The target is a bacterial HD domain-containing protein, shown here as a sequence that may be just one domain of it.

Target sequence: MDPLAVIRKYYDPDSELYAILVTHSRLVAQKALAVARRVAYLGPDLKFIAEAALLHDIGIFLTRFPEIGCYGSHPYICHGYLGRELLEKEGFPRHALVCERHVGVGITRAEIETRRLPLPARDMVPVTLEEEIVCFADKFFSKDKGQLTREKTPEEIKSSLAKFGPEKVARFAAWLERFGEK

Starting binder, a 69-residue minibinder: MDEKLLQMFSDLRRGMKYVAKLLSAYLNTPDPKERKAAFKKWKEVAEQLLREIIKSSKRLKKALKEREQ

The target's site includes a helix end and loop running from R37 to G43, together with L129 and a charged helical patch around E177 and R178. The binder meets it with two helices, which gather several side chains around target Y41. All structures and outcomes here are computed rather than measured, so real binding may differ. Each variant is made from the best design so far, called the parent.

## Variant 1

What happens when the binder's first helix takes Q7V and R14L?

Prediction: The pair is predicted to weaken binding. In the parent, Q7 rests against target R178, while R14 touches target L42 and L129 and hydrogen-bonds to the L42 backbone. Leucine's side chain cannot make that bond, which may matter, but the variant has no reliable placement and neither substitution is tested alone.

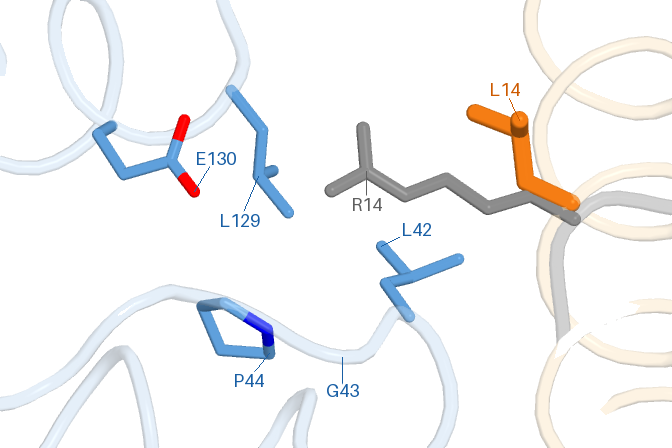
Binder R14L near target L42, L129 and E130, with the old side chain gray, the new one orange and target residues blue. The close-ups each come from a single predicted structure, whose polar contacts are dashed; the description keeps to bonds found in a majority of the models.

## Variant 2

How does the binder fare with D11I and L49Y?

Prediction: It comes out far behind, with no dependable bound arrangement. The parent's D11 touches target L42 and forms a salt bridge with target R178, and its L49 lies against target Y41. Isoleucine cannot pair with a charge, a plausible cost, though the larger tyrosine may contribute.

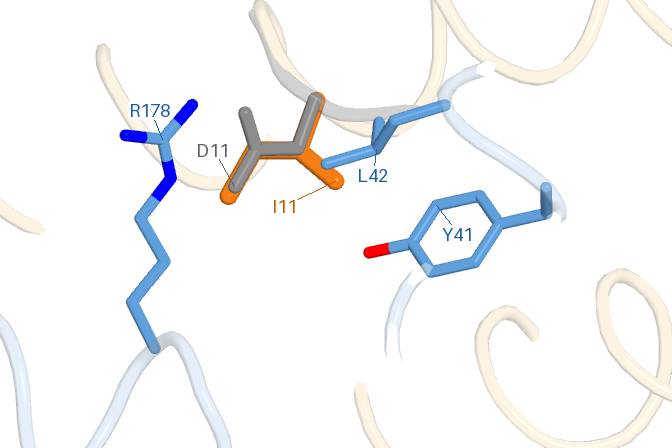
Binder D11I, overlaid on the parent's pose, near target Y41, L42 and R178.

## Variant 3

What follows from R14V, V45W and E52V in the binder?

Prediction: The predicted effect is strongly negative. Valine cannot supply R14's hydrogen bond, and both V45 and E52, which touch target Y41 in the parent, change shape. The model cannot place this variant confidently, so the cause stays open.

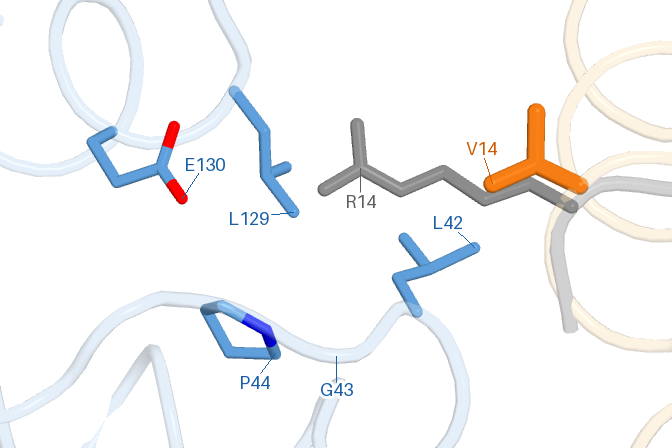
Binder R14V near target L42, G43 and L129.

## Variant 4

Suppose the binder's second helix takes Q48I, L49F and E52P: what then?

Prediction: The variant is far inferior by the score, and its position is uncertain. All three original residues touch target Y41, and Q48 also hydrogen-bonds to the target backbone at R37, R38, A40 and Y41. Proline lacks the backbone NH that a helix uses, making it a reasonable suspect.

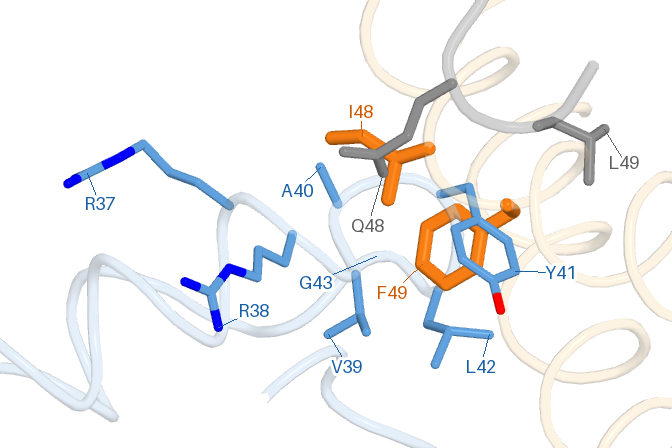
Binder Q48I and L49F, overlaid on the parent's pose, beside target R37 through G43.

## Variant 5

What do two new glutamates, Q7E and Q48E, do for the binder?

Prediction: They are predicted to weaken binding greatly, and no convincing complex emerges. Glutamate resembles glutamine in shape but replaces its hydrogen-bond donor with a negative charge. At binder position 48, that charge may sit poorly against the target's backbone carbonyls.

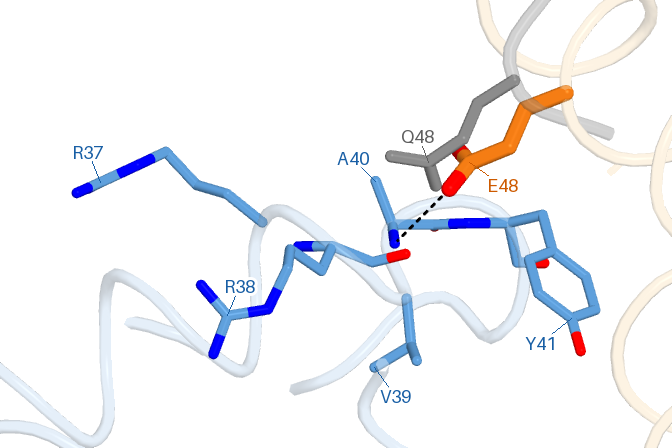
Binder Q48E beside target R37 through Y41.

## Variant 6

Where do R14L, L49R and E52N leave the binder?

Prediction: It falls far behind. The substitutions remove the arginine that reaches target L42 and put a charge where leucine meets the ring of target Y41. Either could hurt, but there is no trustworthy pose to consult.

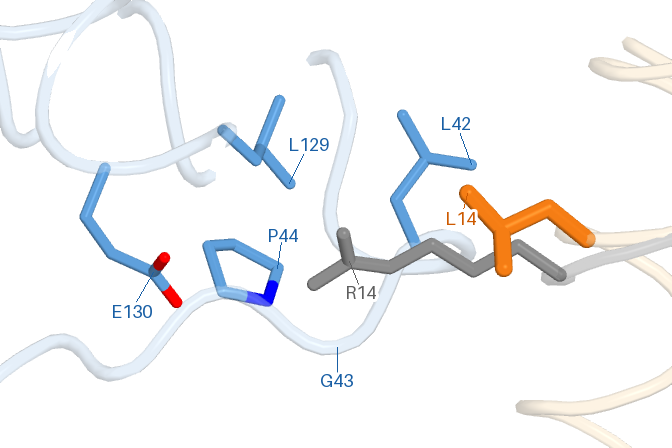
Binder R14L, overlaid on the parent's pose, near target L42 and L129.

## Variant 7

What does the binder's L49F do alone?

Prediction: The score is about level, so the starting design remains the parent. Phenylalanine lies against target Y41 as leucine does, suggesting that either hydrophobic side chain suits this spot.

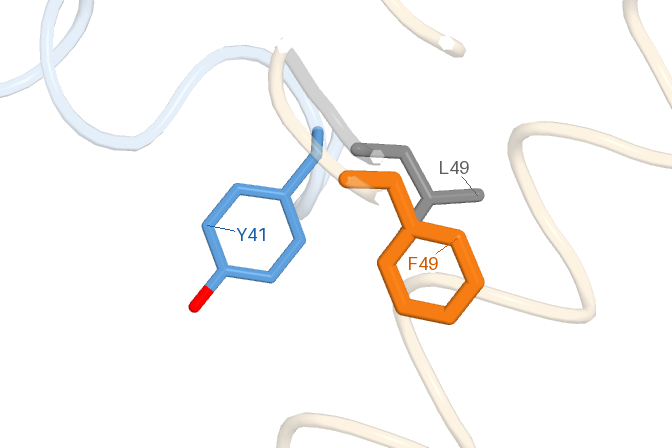
Binder L49F beside target Y41.

## Variant 8

How does the binder respond to G15L, V45F and E52L?

Prediction: The predicted effect is negative. Binder L15 meets target Y41, which glycine only grazes, and F45 reaches target R38 as well as Y41, but L52 loses steady contact.

The pose also shifts. Binder R14 leaves target L129, binder Q48 loses its bond to target R37, and binder R51 approaches the like-charged target R38. The added bulk may displace the binder at a cost that outweighs the new packing.

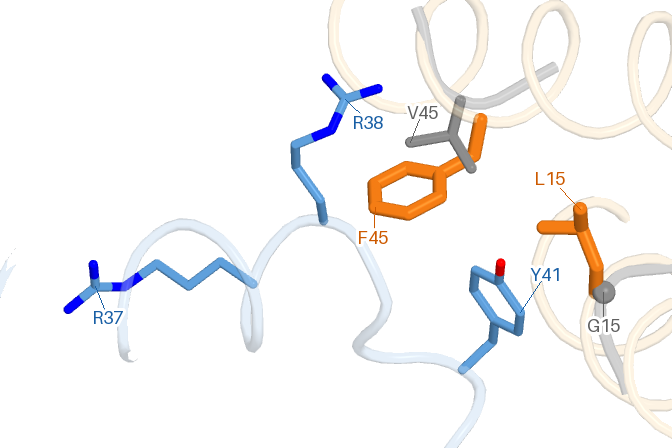
Binder V45F and G15L near target R37, R38 and Y41, with the parent overlaid on the new pose.

## Variant 9

What should we expect from R14I, G15W and Y18M in the binder?

Prediction: By the score this is far inferior, with no clear docking position. It gives up R14's hydrogen-bonding group and the Y18 ring that lies on target Y41 and G43. Tryptophan in place of glycine may also crowd the interface.

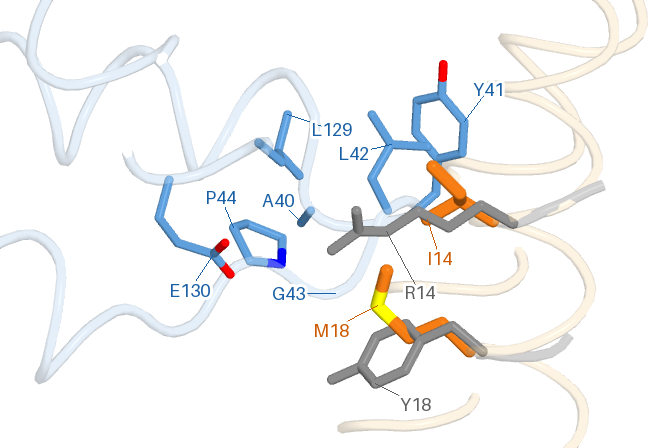
Binder R14I and Y18M, overlaid on the parent's pose, near target Y41, L42, G43 and L129.

## Variant 10

What if the binder combines K17E with L49F?

Prediction: The pair is predicted to strengthen binding, and both substitutions enter the new parent. F49 keeps the contact with target Y41, while position 17 has no steady target contact before or after. Since L49F alone is neutral, K17E seems to matter, by itself or in combination. The contacts do not explain how.

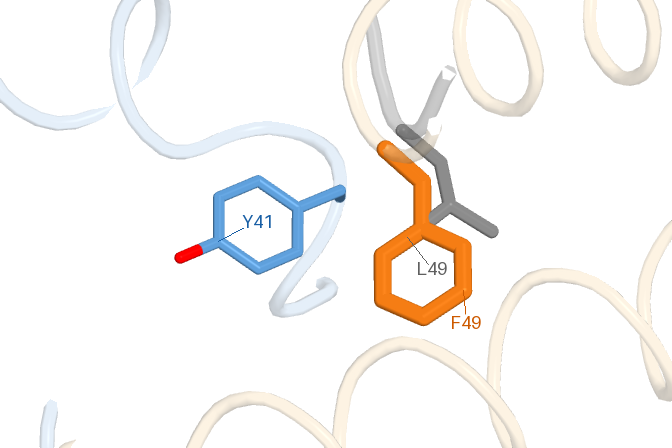
Binder L49F next to target Y41.

## Variant 11

How do the binder substitutions K4L, V45W and Q48M play out?

Prediction: The variant comes out far behind. Binder L4 touches target A174, and W45 adds packing and a backbone hydrogen bond at target A40. M48 keeps glutamine's packing but loses its hydrogen bonds to the target backbone. That loss or tryptophan's bulk may contribute, but the effects cannot be separated.

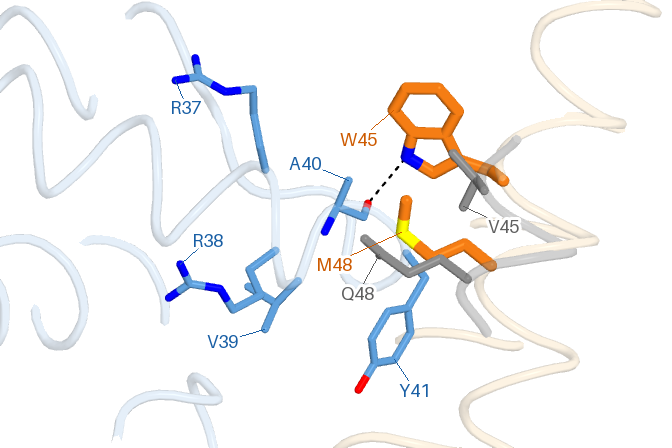
Binder Q48M and V45W beside target R37 through Y41.

## Variant 12

What comes of R67M, near the binder's C-terminus?

Prediction: It is superior by the score and is carried forward. Neither arginine nor methionine here touches the target steadily, so the interface offers no explanation.

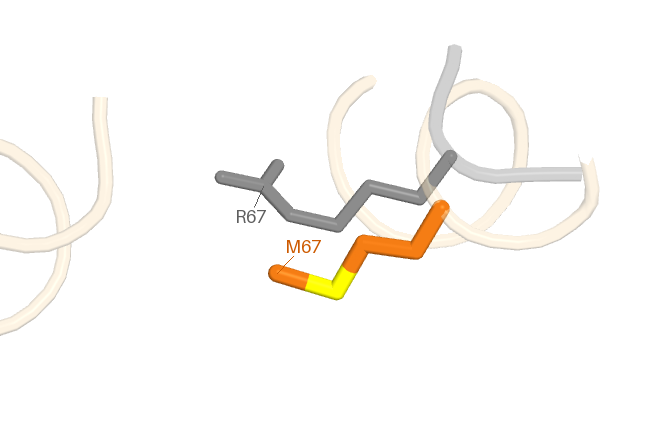
Binder R67M, with no target residue close enough to draw.

## Variant 13

What does reversing a binder charge with D11K do?

Prediction: It is predicted to weaken binding sharply, leaving no reliable pose. The parent's aspartate pairs with target R178, whereas lysine would bring like charges together. This single substitution shows that position 11 matters in the model, and a lost salt bridge would also fit the variant containing D11I.

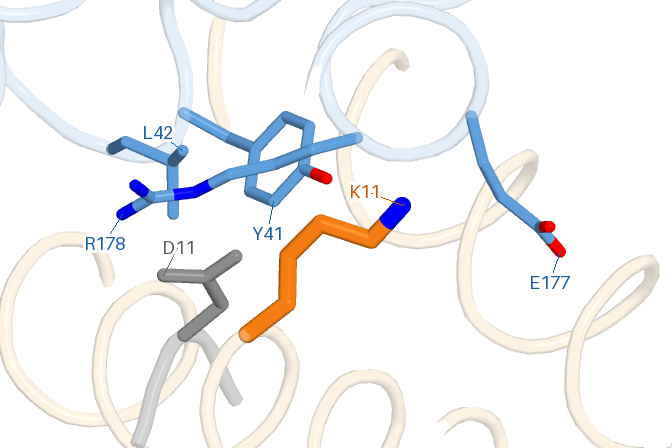
Binder D11K near target L42, E177 and R178.

## Variant 14

How does a binder with K4N, R14I and Q48Y compare?

Prediction: It lands far behind and cannot be placed with confidence. In this parent, K4 and R14 form salt bridges with target E177 and E130, respectively, which neutral replacements cannot keep. Tyrosine may also be too large for the space Q48 occupies.

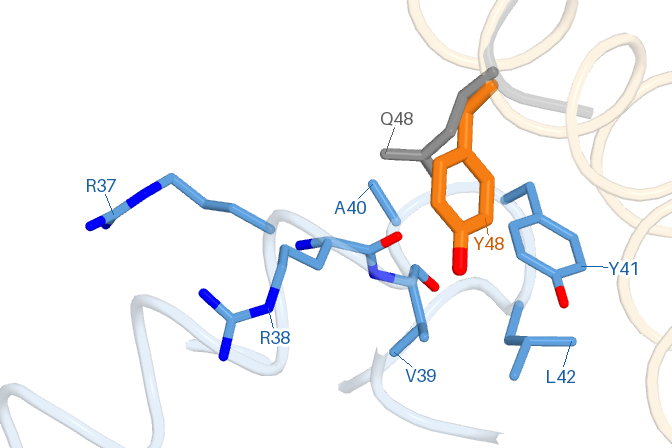
Binder Q48Y, overlaid on the parent's pose, beside target R37 through L42.

## Variant 15

What happens with Q48I, R51E and E52A on the binder's second helix?

Prediction: The predicted effect is positive, and all three pass into the parent. I48 gives up glutamine's hydrogen bonds but, like A52, rests on target Y41. Binder K4 gains contact with target A174, and binder V45 with target A40.

Position 51 has no steady contact in either form, though glutamate might suit the positive charge around target R38. No single substitution earns the credit, but Q48's hydrogen bonds are dispensable here. With I48 and F49 both accepted, proline looks a likelier cause of variant 4's result.

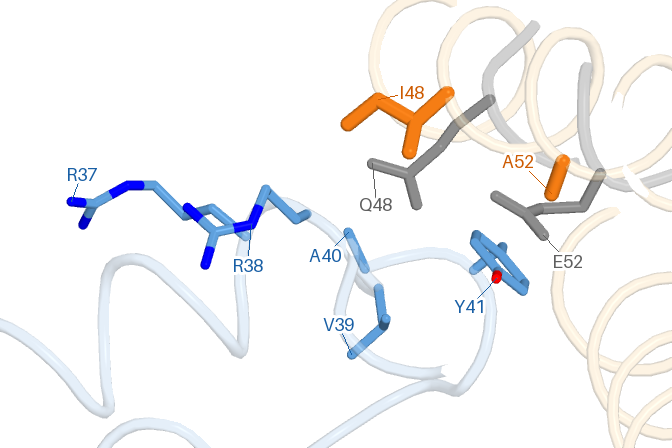
Binder Q48I and E52A beside target R37 through Y41.

## Variant 16

What is the effect of K4F, R13K and R59N on the binder?

Prediction: Predicted binding is essentially unchanged, and the parent stays. Both salt bridges to target E177 disappear, but F4 still touches target A174, and N59 hydrogen-bonds to target E177. Position 13 remains without steady contact. These two charge pairs therefore appear replaceable.

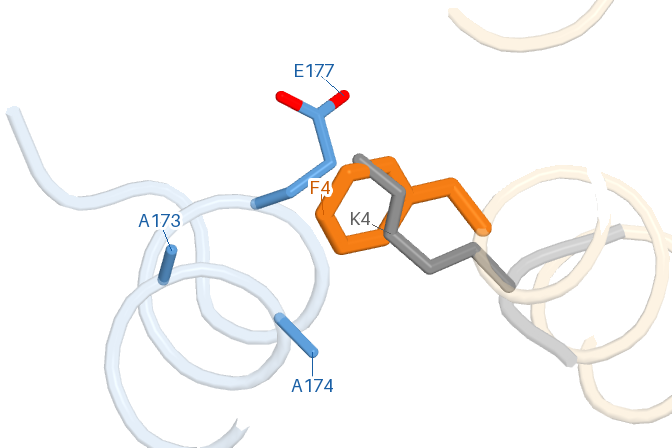
Binder K4F near target A173, A174 and E177.

## Variant 17

Where do Q7M, G15A and F49S take the binder?

Prediction: The result is far inferior by the score. M7 extends its contacts from target R178 to A174 and W175, and A15 meets target Y41. However, S49 scarcely reaches that tyrosine, and binder Y18 loses contact with it too. Poorer packing around target Y41 is a plausible cause, though F49S is not tested alone.

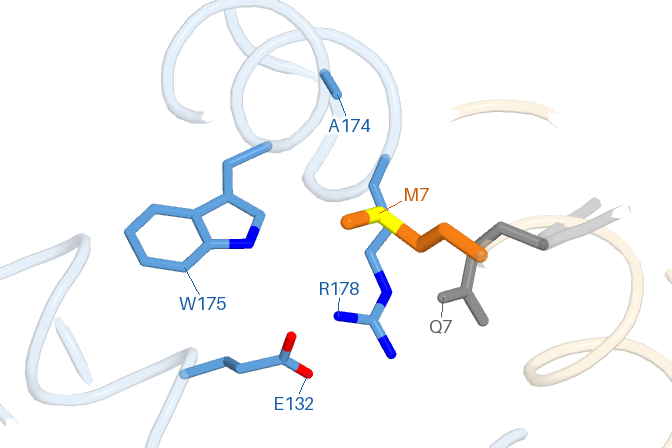
Binder Q7M near target A174, W175 and R178.

## What the target wants

The best design is variant 15, which carries K17E, Q48I, L49F, R51E, E52A and R67M. It comes out far ahead of the start in the prediction, with a confidently modelled interface.

Final sequence: MDEKLLQMFSDLRRGMEYVAKLLSAYLNTPDPKERKAAFKKWKEVAEIFLEAIIKSSKRLKKALKEMEQ

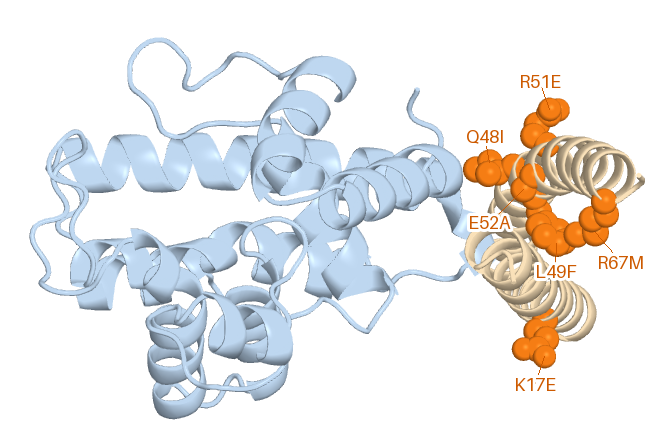
The final complex, with the target pale blue, the binder pale orange and side chains that differ from the start as orange spheres.

The predictions favor a largely hydrophobic cradle for target Y41, built from binder Y18, V45, I48, F49 and A52, with leucine comparable at position 49 in the starting design. They favor an acidic residue at binder position 11, facing target R178. They also favor keeping binder R14 against target L42 and L129, although it is only ever replaced alongside other residues. Binder positions 4 and 59, near target E177, are more permissive, and changes outside the interface can help.

The clearest thing to avoid is a positive charge at binder position 11. With less certainty, because these substitutions come in combinations, the predictions also disfavor bulky residues at 15 and 45, glutamate at 48, serine or arginine at 49, and proline at 52.